Designing a nanobody against chorismate mutase

The target, chorismate mutase: MNTKVRGIRGAISVEENTKEAIWKATRQLLLAMVQANQVSTDDIASIFFAITKDLNQAFPARAARQLGWHHVPLLDVQEAAAPDLPRIIRVMMHVNTSKSQDEIVHVYLGEAIKLRPDLAESKQ

The starting nanobody: QVQLQESGGGLVQAGGSLRLSCAASGNTSSIIYMGWYRQAPGKEREFVAGIIVEVKDYADSVKGRFTISRDNAKNTVYLQMNSLKPEDTAVYYCAARSRRNKKYYWGQGTQVTVSS

Computed backbone of the complex, before any changes:
Amino acid sequence: MNTKVRGIRGAISVEENTKEAIWKATRQLLLAMVQANQVSTDDIASIFFAITKDLNQAFPARAARQLGWHHVPLLDVQEAAAPDLPRIIRVMMHVNTSKSQDEIVHVYLGEAIKLRPDLAESKQ
Amino acid sequence: QVQLQESGGGLVQAGGSLRLSCAASGNTSSIIYMGWYRQAPGKEREFVAGIIVEVKDYADSVKGRFTISRDNAKNTVYLQMNSLKPEDTAVYYCAARSRRNKKYYWGQGTQVTVSS
Repeated sequence: MNTKVRGIRGAISVEENTKEAIWKATRQLLLAMVQANQVSTDDIASIFFAITKDLNQAFPARAARQLGWHHVPLLDVQEAAAPDLPRIIRVMMHVNTSKSQDEIVHVYLGEAIKLRPDLAESKQ
Repeated sequence: QVQLQESGGGLVQAGGSLRLSCAASGNTSSIIYMGWYRQAPGKEREFVAGIIVEVKDYADSVKGRFTISRDNAKNTVYLQMNSLKPEDTAVYYCAARSRRNKKYYWGQGTQVTVSS
């Protein structure tokens, strides 16, 4: 069985618009994504960071360098103009893996859990 | 299916401590995430702390005062709450997610009341 490219989605809320908070939240999210999916950094093809306009004090991609991920291609992008939640960093990570689509674990931390409306409906 | 049972809530004076527990039972082998949320009267449920694999995450309002931990052998997650404040008063809910299930499982909640 050959490896394939899979996308892993992640999101995290950031409590304040500072470089320290942005980088700390991004490092937490990246670590959670690779640990939950058992991903080696050599198998990461690319990481895209989408950041809401109210987080403008740092590029989240620098957090990957702070983790020592020096060979991973990174790109910061502007989040769409009408975000649902303030101060959100979203990540799309592309990896080489033998996992099927349903084996991929997408990761939502902090207030970003609200991007999953099915969670708000599970009061029963 | 996964069932979650919280325990350890109660009444405590400001500055005090409580330890919450959440025991998971049922089909627990695939649980990837466990966490704590809280809801005060008239407010939306808010994130408190969570753990996915070995990565811990905390709301800024509780950093340095609350610690999340887990005991994999008992399928139990703990929330150690120190230096409690009246604004920590809420119903605390445990949440869990399995790898393949798209939904979160929720406990019934445990009341924490912090008096001044």

Residues are numbered sequentially along each chain, without an antibody numbering scheme. All structures and binding outcomes here are computational estimates, and none has been measured.

At the start, the nanobody's CDR2 loop lies against a target helix bearing Gln28, Leu31, Ala32, Gln35 and Ala36, and against a strand bearing Val107 and Leu109. CDR3 reaches the target's Val105, His106, Ile113 and Leu119, with framework contacts nearby. Each mutant is made from, and compared with, the best design so far, called the working design. Mutations are always in the nanobody.

Problem: What happens on changing lysine 103 to arginine in CDR3?

Solution: Predicted binding is essentially unchanged. Lys103 only grazes the target's Asp118, and arginine grazes Asp118 and Leu119. One positive side chain seems as good as the other at this edge, and lysine stays.

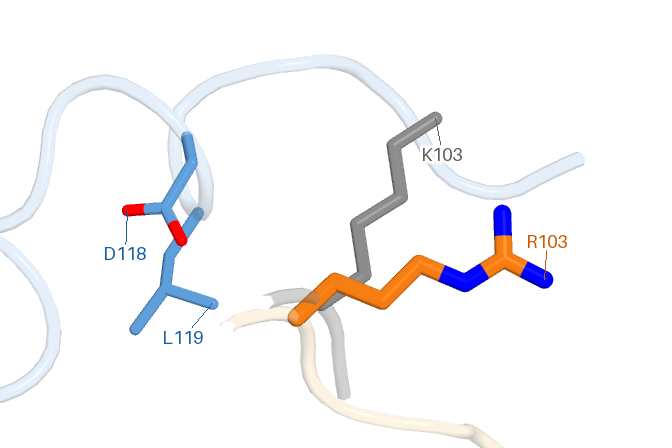
Lysine 103 to arginine beside target Asp118 and Leu119, with the old side chain gray, the new one orange and target residues blue. The close-ups each come from a single predicted structure, whose polar contacts are dashed; only those that persist from model to model count as bonds in the text.

Problem: How does CDR2 respond to changing isoleucine 52 to tryptophan, valine 53 to tyrosine and aspartate 57 to serine together?

Solution: The modelled interface deteriorates sharply. Originally, Ile52 rests on the target's Ala32, Ala36 and Val107, Val53 on Gln35 and Ala36, and Asp57 on Leu109 while hydrogen bonding to the Gly110 backbone. The mutant has no reliable placement. Two large rings may crowd the helix, but this mutant cannot single out a cause.

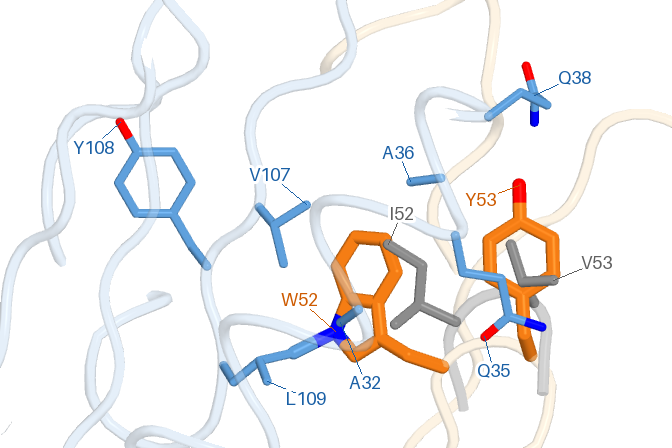
Isoleucine 52 to tryptophan and valine 53 to tyrosine, near target Ala32, Gln35, Ala36 and Val107.

Problem: What does valine 53 to tyrosine do alone?

Solution: It is predicted to weaken binding greatly. Valine's fit against the target's Gln35 and Ala36 gives way to an uncertain pose. This mutation suffices to upset the model, perhaps because the ring is too large.

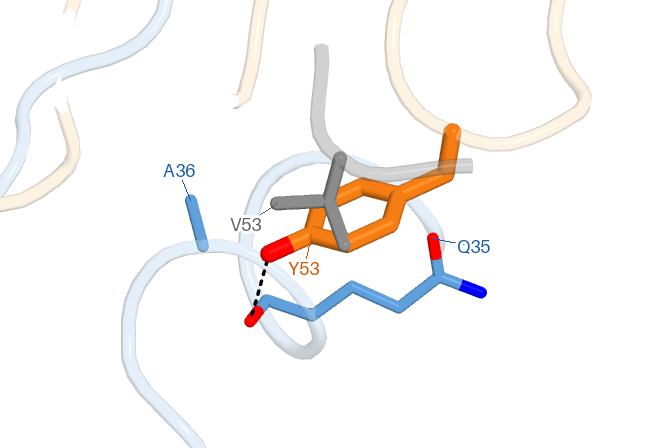
Valine 53 to tyrosine beside target Gln35 and Ala36.

Problem: In CDR3, what follows from arginine 99 to tyrosine?

Solution: Predicted binding falls steeply. Arg99 hydrogen bonds to the target's Ala36 backbone and lies against Val105, whereas the mutant finds no dependable pose. A rigid ring probably cannot copy arginine's flexible reach.

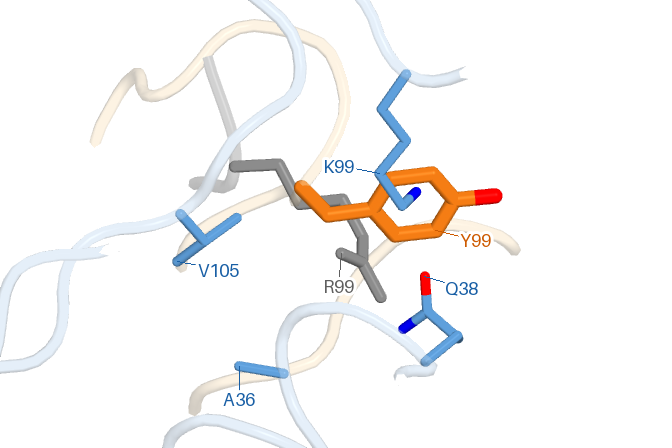
Arginine 99 to tyrosine near target Ala36, Gln38 and Val105.

Problem: And arginine 99 to asparagine?

Solution: The modelled interface again deteriorates badly, leaving no trustworthy pose. Asparagine can donate hydrogen bonds, but is probably too short to bridge the target's Val105 and Ala36. Arginine stays.

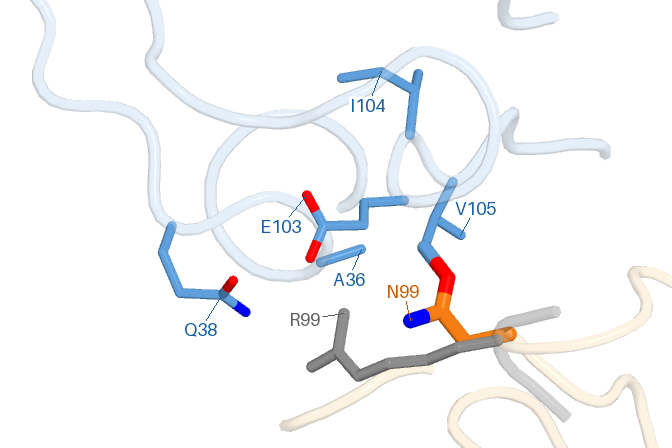
Arginine 99 to asparagine near target Ala36, Gln38 and Val105.

Problem: Back in CDR2, what about valine 53 to asparagine?

Solution: A large weakening of binding is predicted, and the nanobody cannot be placed with confidence. Asparagine is close to valine in size, so the spot by the target's Gln35 and Ala36 seems to need nonpolar character as well as modest bulk.

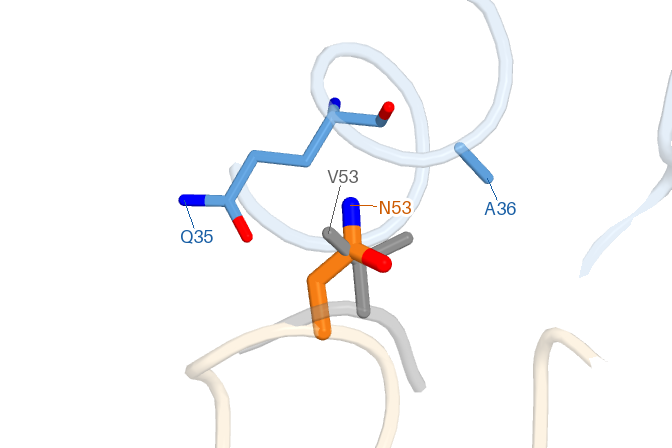
Valine 53 to asparagine beside target Gln35 and Ala36.

Problem: What is the effect of glutamate 54 to threonine, next door?

Solution: The modelled interface improves. Glu54 hardly meets the target's Gln35, while Thr54 hydrogen bonds to it through both backbone and side chain. A short hydroxyl-bearing residue appears well matched to that amide. Elsewhere, nanobody Tyr104 gains contact with target Ser122, while Ile32 and Val53 leave target Ala36, and Asp60 leaves target Glu15. Thr54 joins the working design.

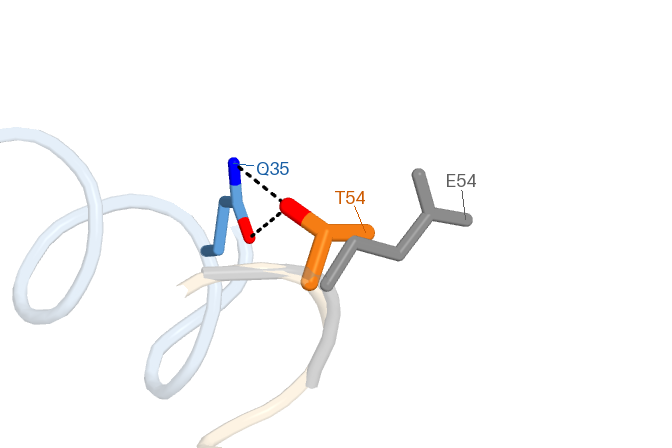
Glutamate 54 to threonine beside target Gln35.

Problem: How does isoleucine 52 to phenylalanine fare?

Solution: It is predicted to weaken binding. In the working design Ile52 rests on the target's Ala36. Phenylalanine also reaches Val105 and Leu109, but nanobody Tyr104 loses target Ser122. The added contacts do not explain the decline, though a ring might shift the whole nanobody. Isoleucine stays.

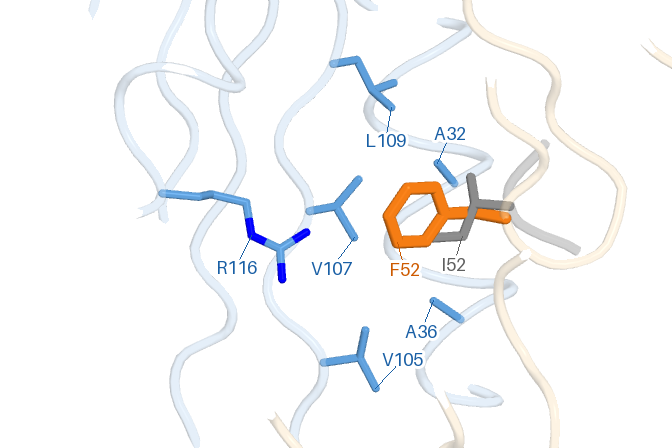
Isoleucine 52 to phenylalanine near target Ala36, Val105 and Leu109.

Problem: What comes of tyrosine 104 to phenylalanine in CDR3?

Solution: The modelled interface is about as good as before. Tyrosine lies against the target's Leu119 and Ser122, phenylalanine against Arg116 and Leu119. The shared ring probably matters more than the hydroxyl. Tyrosine is retained.

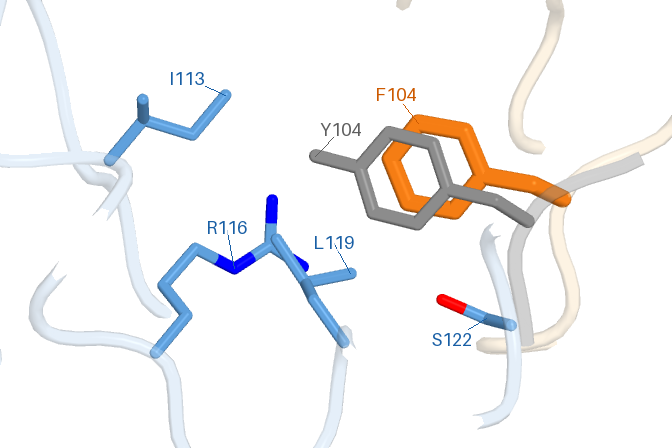
Tyrosine 104 to phenylalanine among target Ile113, Arg116, Leu119 and Ser122.

Problem: What does aspartate 57 to leucine do in CDR2?

Solution: This mutation is predicted to strengthen binding. Asp57 touches the target's Leu109 and hydrogen bonds to the Gly110 backbone. Leucine gives up that bond but nestles against Ile12, Gln28 and Leu109, a largely nonpolar patch that plausibly suits it better than a charge. In the framework, Arg45 and Phe47 gain backbone hydrogen bonds to target Lys114 and Glu111, and Phe47 settles on Gly110, although CDR3's Tyr104 loses target Ser122. Leu57 is carried forward.

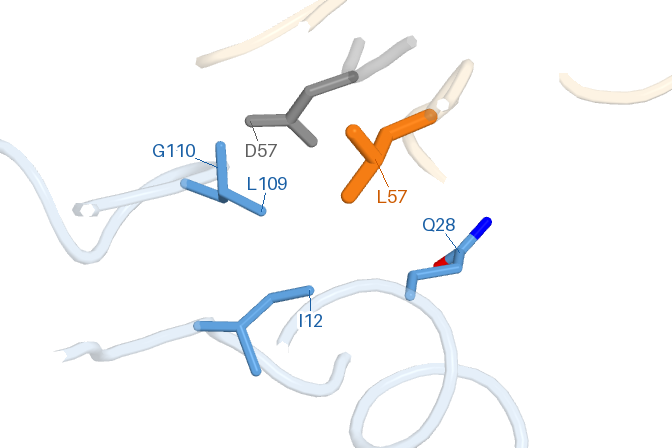
Aspartate 57 to leucine near target Ile12, Gln28, Leu109 and Gly110.

Problem: What results from combining serine 30 to asparagine in CDR1, lysine 56 to leucine in CDR2 and asparagine 101 to leucine in CDR3?

Solution: The modelled interface improves. Positions 30 and 101 make no lasting target contact before or after, and position 56 keeps its backbone hydrogen bond to target Gln28. The contacts leave the gain unexplained, and no single mutation can be credited. All three enter the working design.

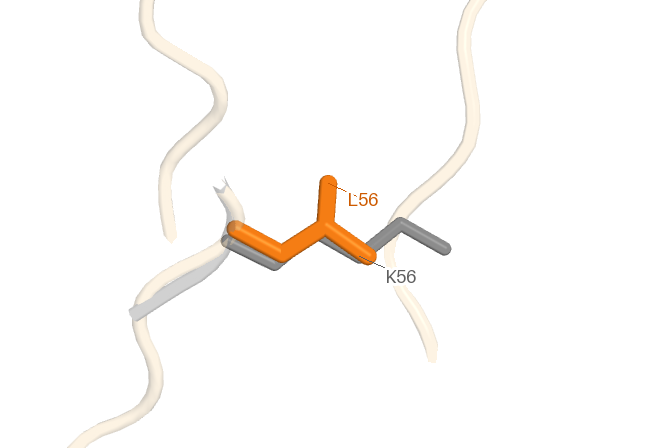
Lysine 56 to leucine, with no target residue close enough to be drawn.

Problem: In this new background, what does arginine 99 to asparagine do?

Solution: Predicted binding is far weaker. Asn99 loses the hydrogen bond to the target's Ala36 backbone and only brushes Val105, supporting the idea that arginine's length matters.

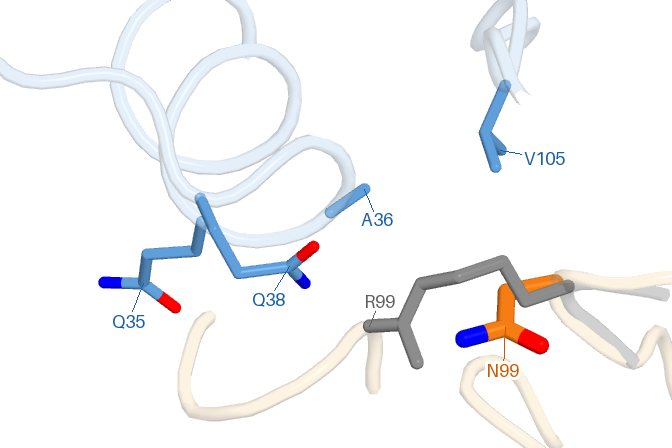
Arginine 99 to asparagine near target Gln35, Ala36 and Val105.

Problem: What about leucine 56 to valine, arginine 97 to serine and arginine 99 to histidine together?

Solution: The modelled interface deteriorates severely. Val56 loses the bond to target Gln28, Ser97 loses arginine's bond to the His106 backbone, and His99 keeps contact with Val105 but not the bond to Ala36. Nanobody Tyr37 also loses its bond to the target's Gly110 backbone, while Ile32 regains target Ala36. The lost hydrogen bonds probably account for the decline, but blame cannot be divided among the mutations. None is kept.

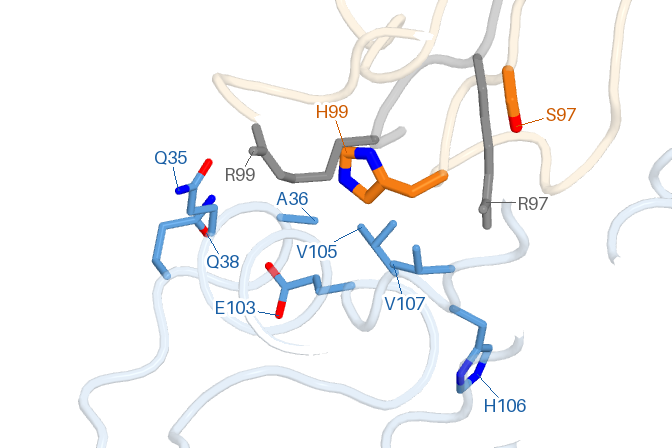
Arginine 99 to histidine and arginine 97 to serine, near target Ala36, Val105 and His106.

Problem: How does lysine 103 to histidine compare?

Solution: Little change in binding is predicted. Lysine skims the target's Asp118, Leu119 and Glu121, and histidine skims the first two. Nanobody Trp106 gains a hydrogen bond to the target's Leu119 backbone as Tyr104 loses one. Position 103 again looks peripheral, and lysine remains.

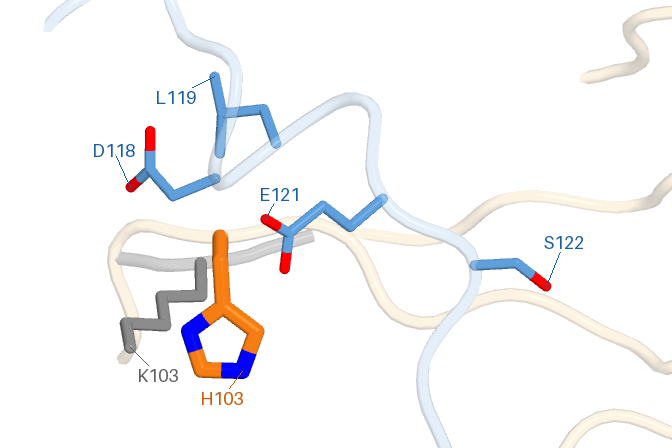
Lysine 103 to histidine near target Asp118, Leu119 and Glu121.

Problem: What happens with valine 53 to isoleucine?

Solution: The modelled interface holds steady. Valine touches the target's Gln35, and isoleucine adds Ala36 without clear benefit. Unlike tyrosine or asparagine, it remains branched and aliphatic, which may be why it is tolerated. Valine stays.

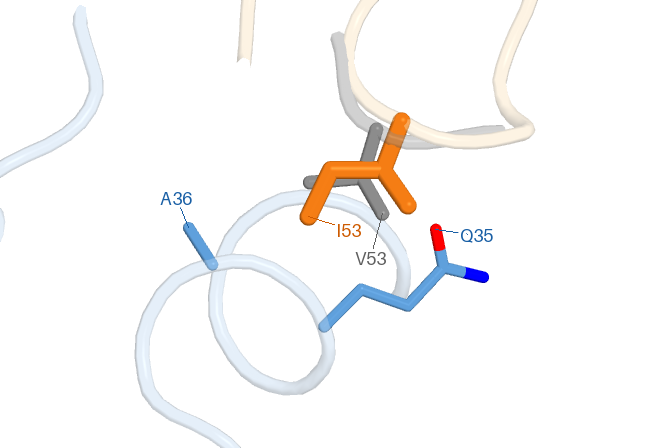
Valine 53 to isoleucine beside target Gln35 and Ala36.

Problem: What is the effect of leucine 56 to isoleucine?

Solution: Predicted binding stays about level. Both residues hydrogen bond to target Gln28 through their backbone, so the difference in branching appears to matter little. Leucine is retained.

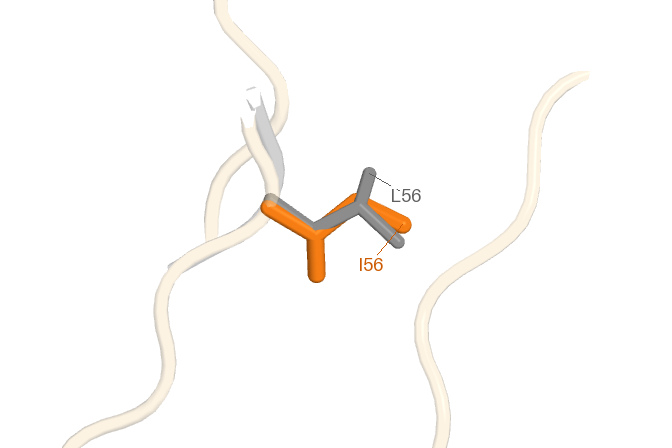
Leucine 56 to isoleucine, with no target residue near enough to be drawn.

The best design overall carries serine 30 to asparagine, glutamate 54 to threonine, lysine 56 to leucine, aspartate 57 to leucine and asparagine 101 to leucine. It is predicted to bind far more strongly than the start, with a confidently modelled interface.

Its sequence: QVQLQESGGGLVQAGGSLRLSCAASGNTSNIIYMGWYRQAPGKEREFVAGIIVTVLLYADSVKGRFTISRDNAKNTVYLQMNSLKPEDTAVYYCAARSRRLKKYYWGQGTQVTVSS

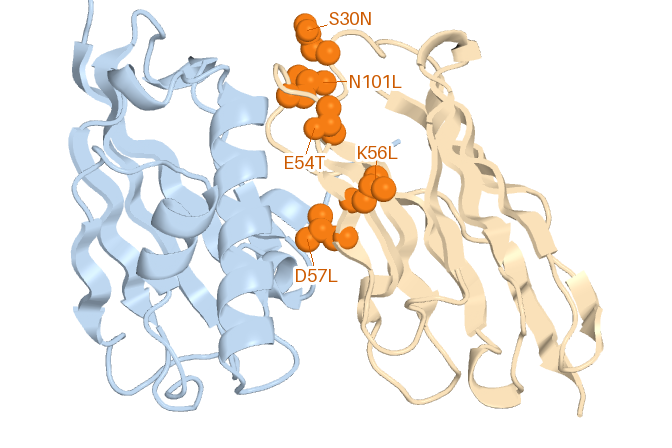
The whole final complex, with the target pale blue, the nanobody pale orange and side chains that differ from the start as orange spheres.

For this target, the predictions favor a compact, mostly aliphatic CDR2: isoleucine at 52 against target Ala32, Val107 and Leu109, valine or isoleucine at 53 and threonine at 54 for Gln35, and leucine at 57 against Leu109. Position 56 holds target Gln28 through its backbone, with leucine or isoleucine.

In CDR3, they favor arginine at 99 to reach the target's Ala36 backbone, and an aromatic ring at 104 against Leu119. Arg97, bonded to the target's His106 backbone, seems worth keeping, though it was never changed alone. Position 103 accepts lysine, arginine or histidine. Framework residues Tyr37, Arg45, Phe47 and Trp106 add contacts along the target from Gly110 onward, but were not varied. The predictions argue against aromatic rings at 52 and 53, asparagine at 53, a return to acidic residues at 54 and 57, and replacing Arg99.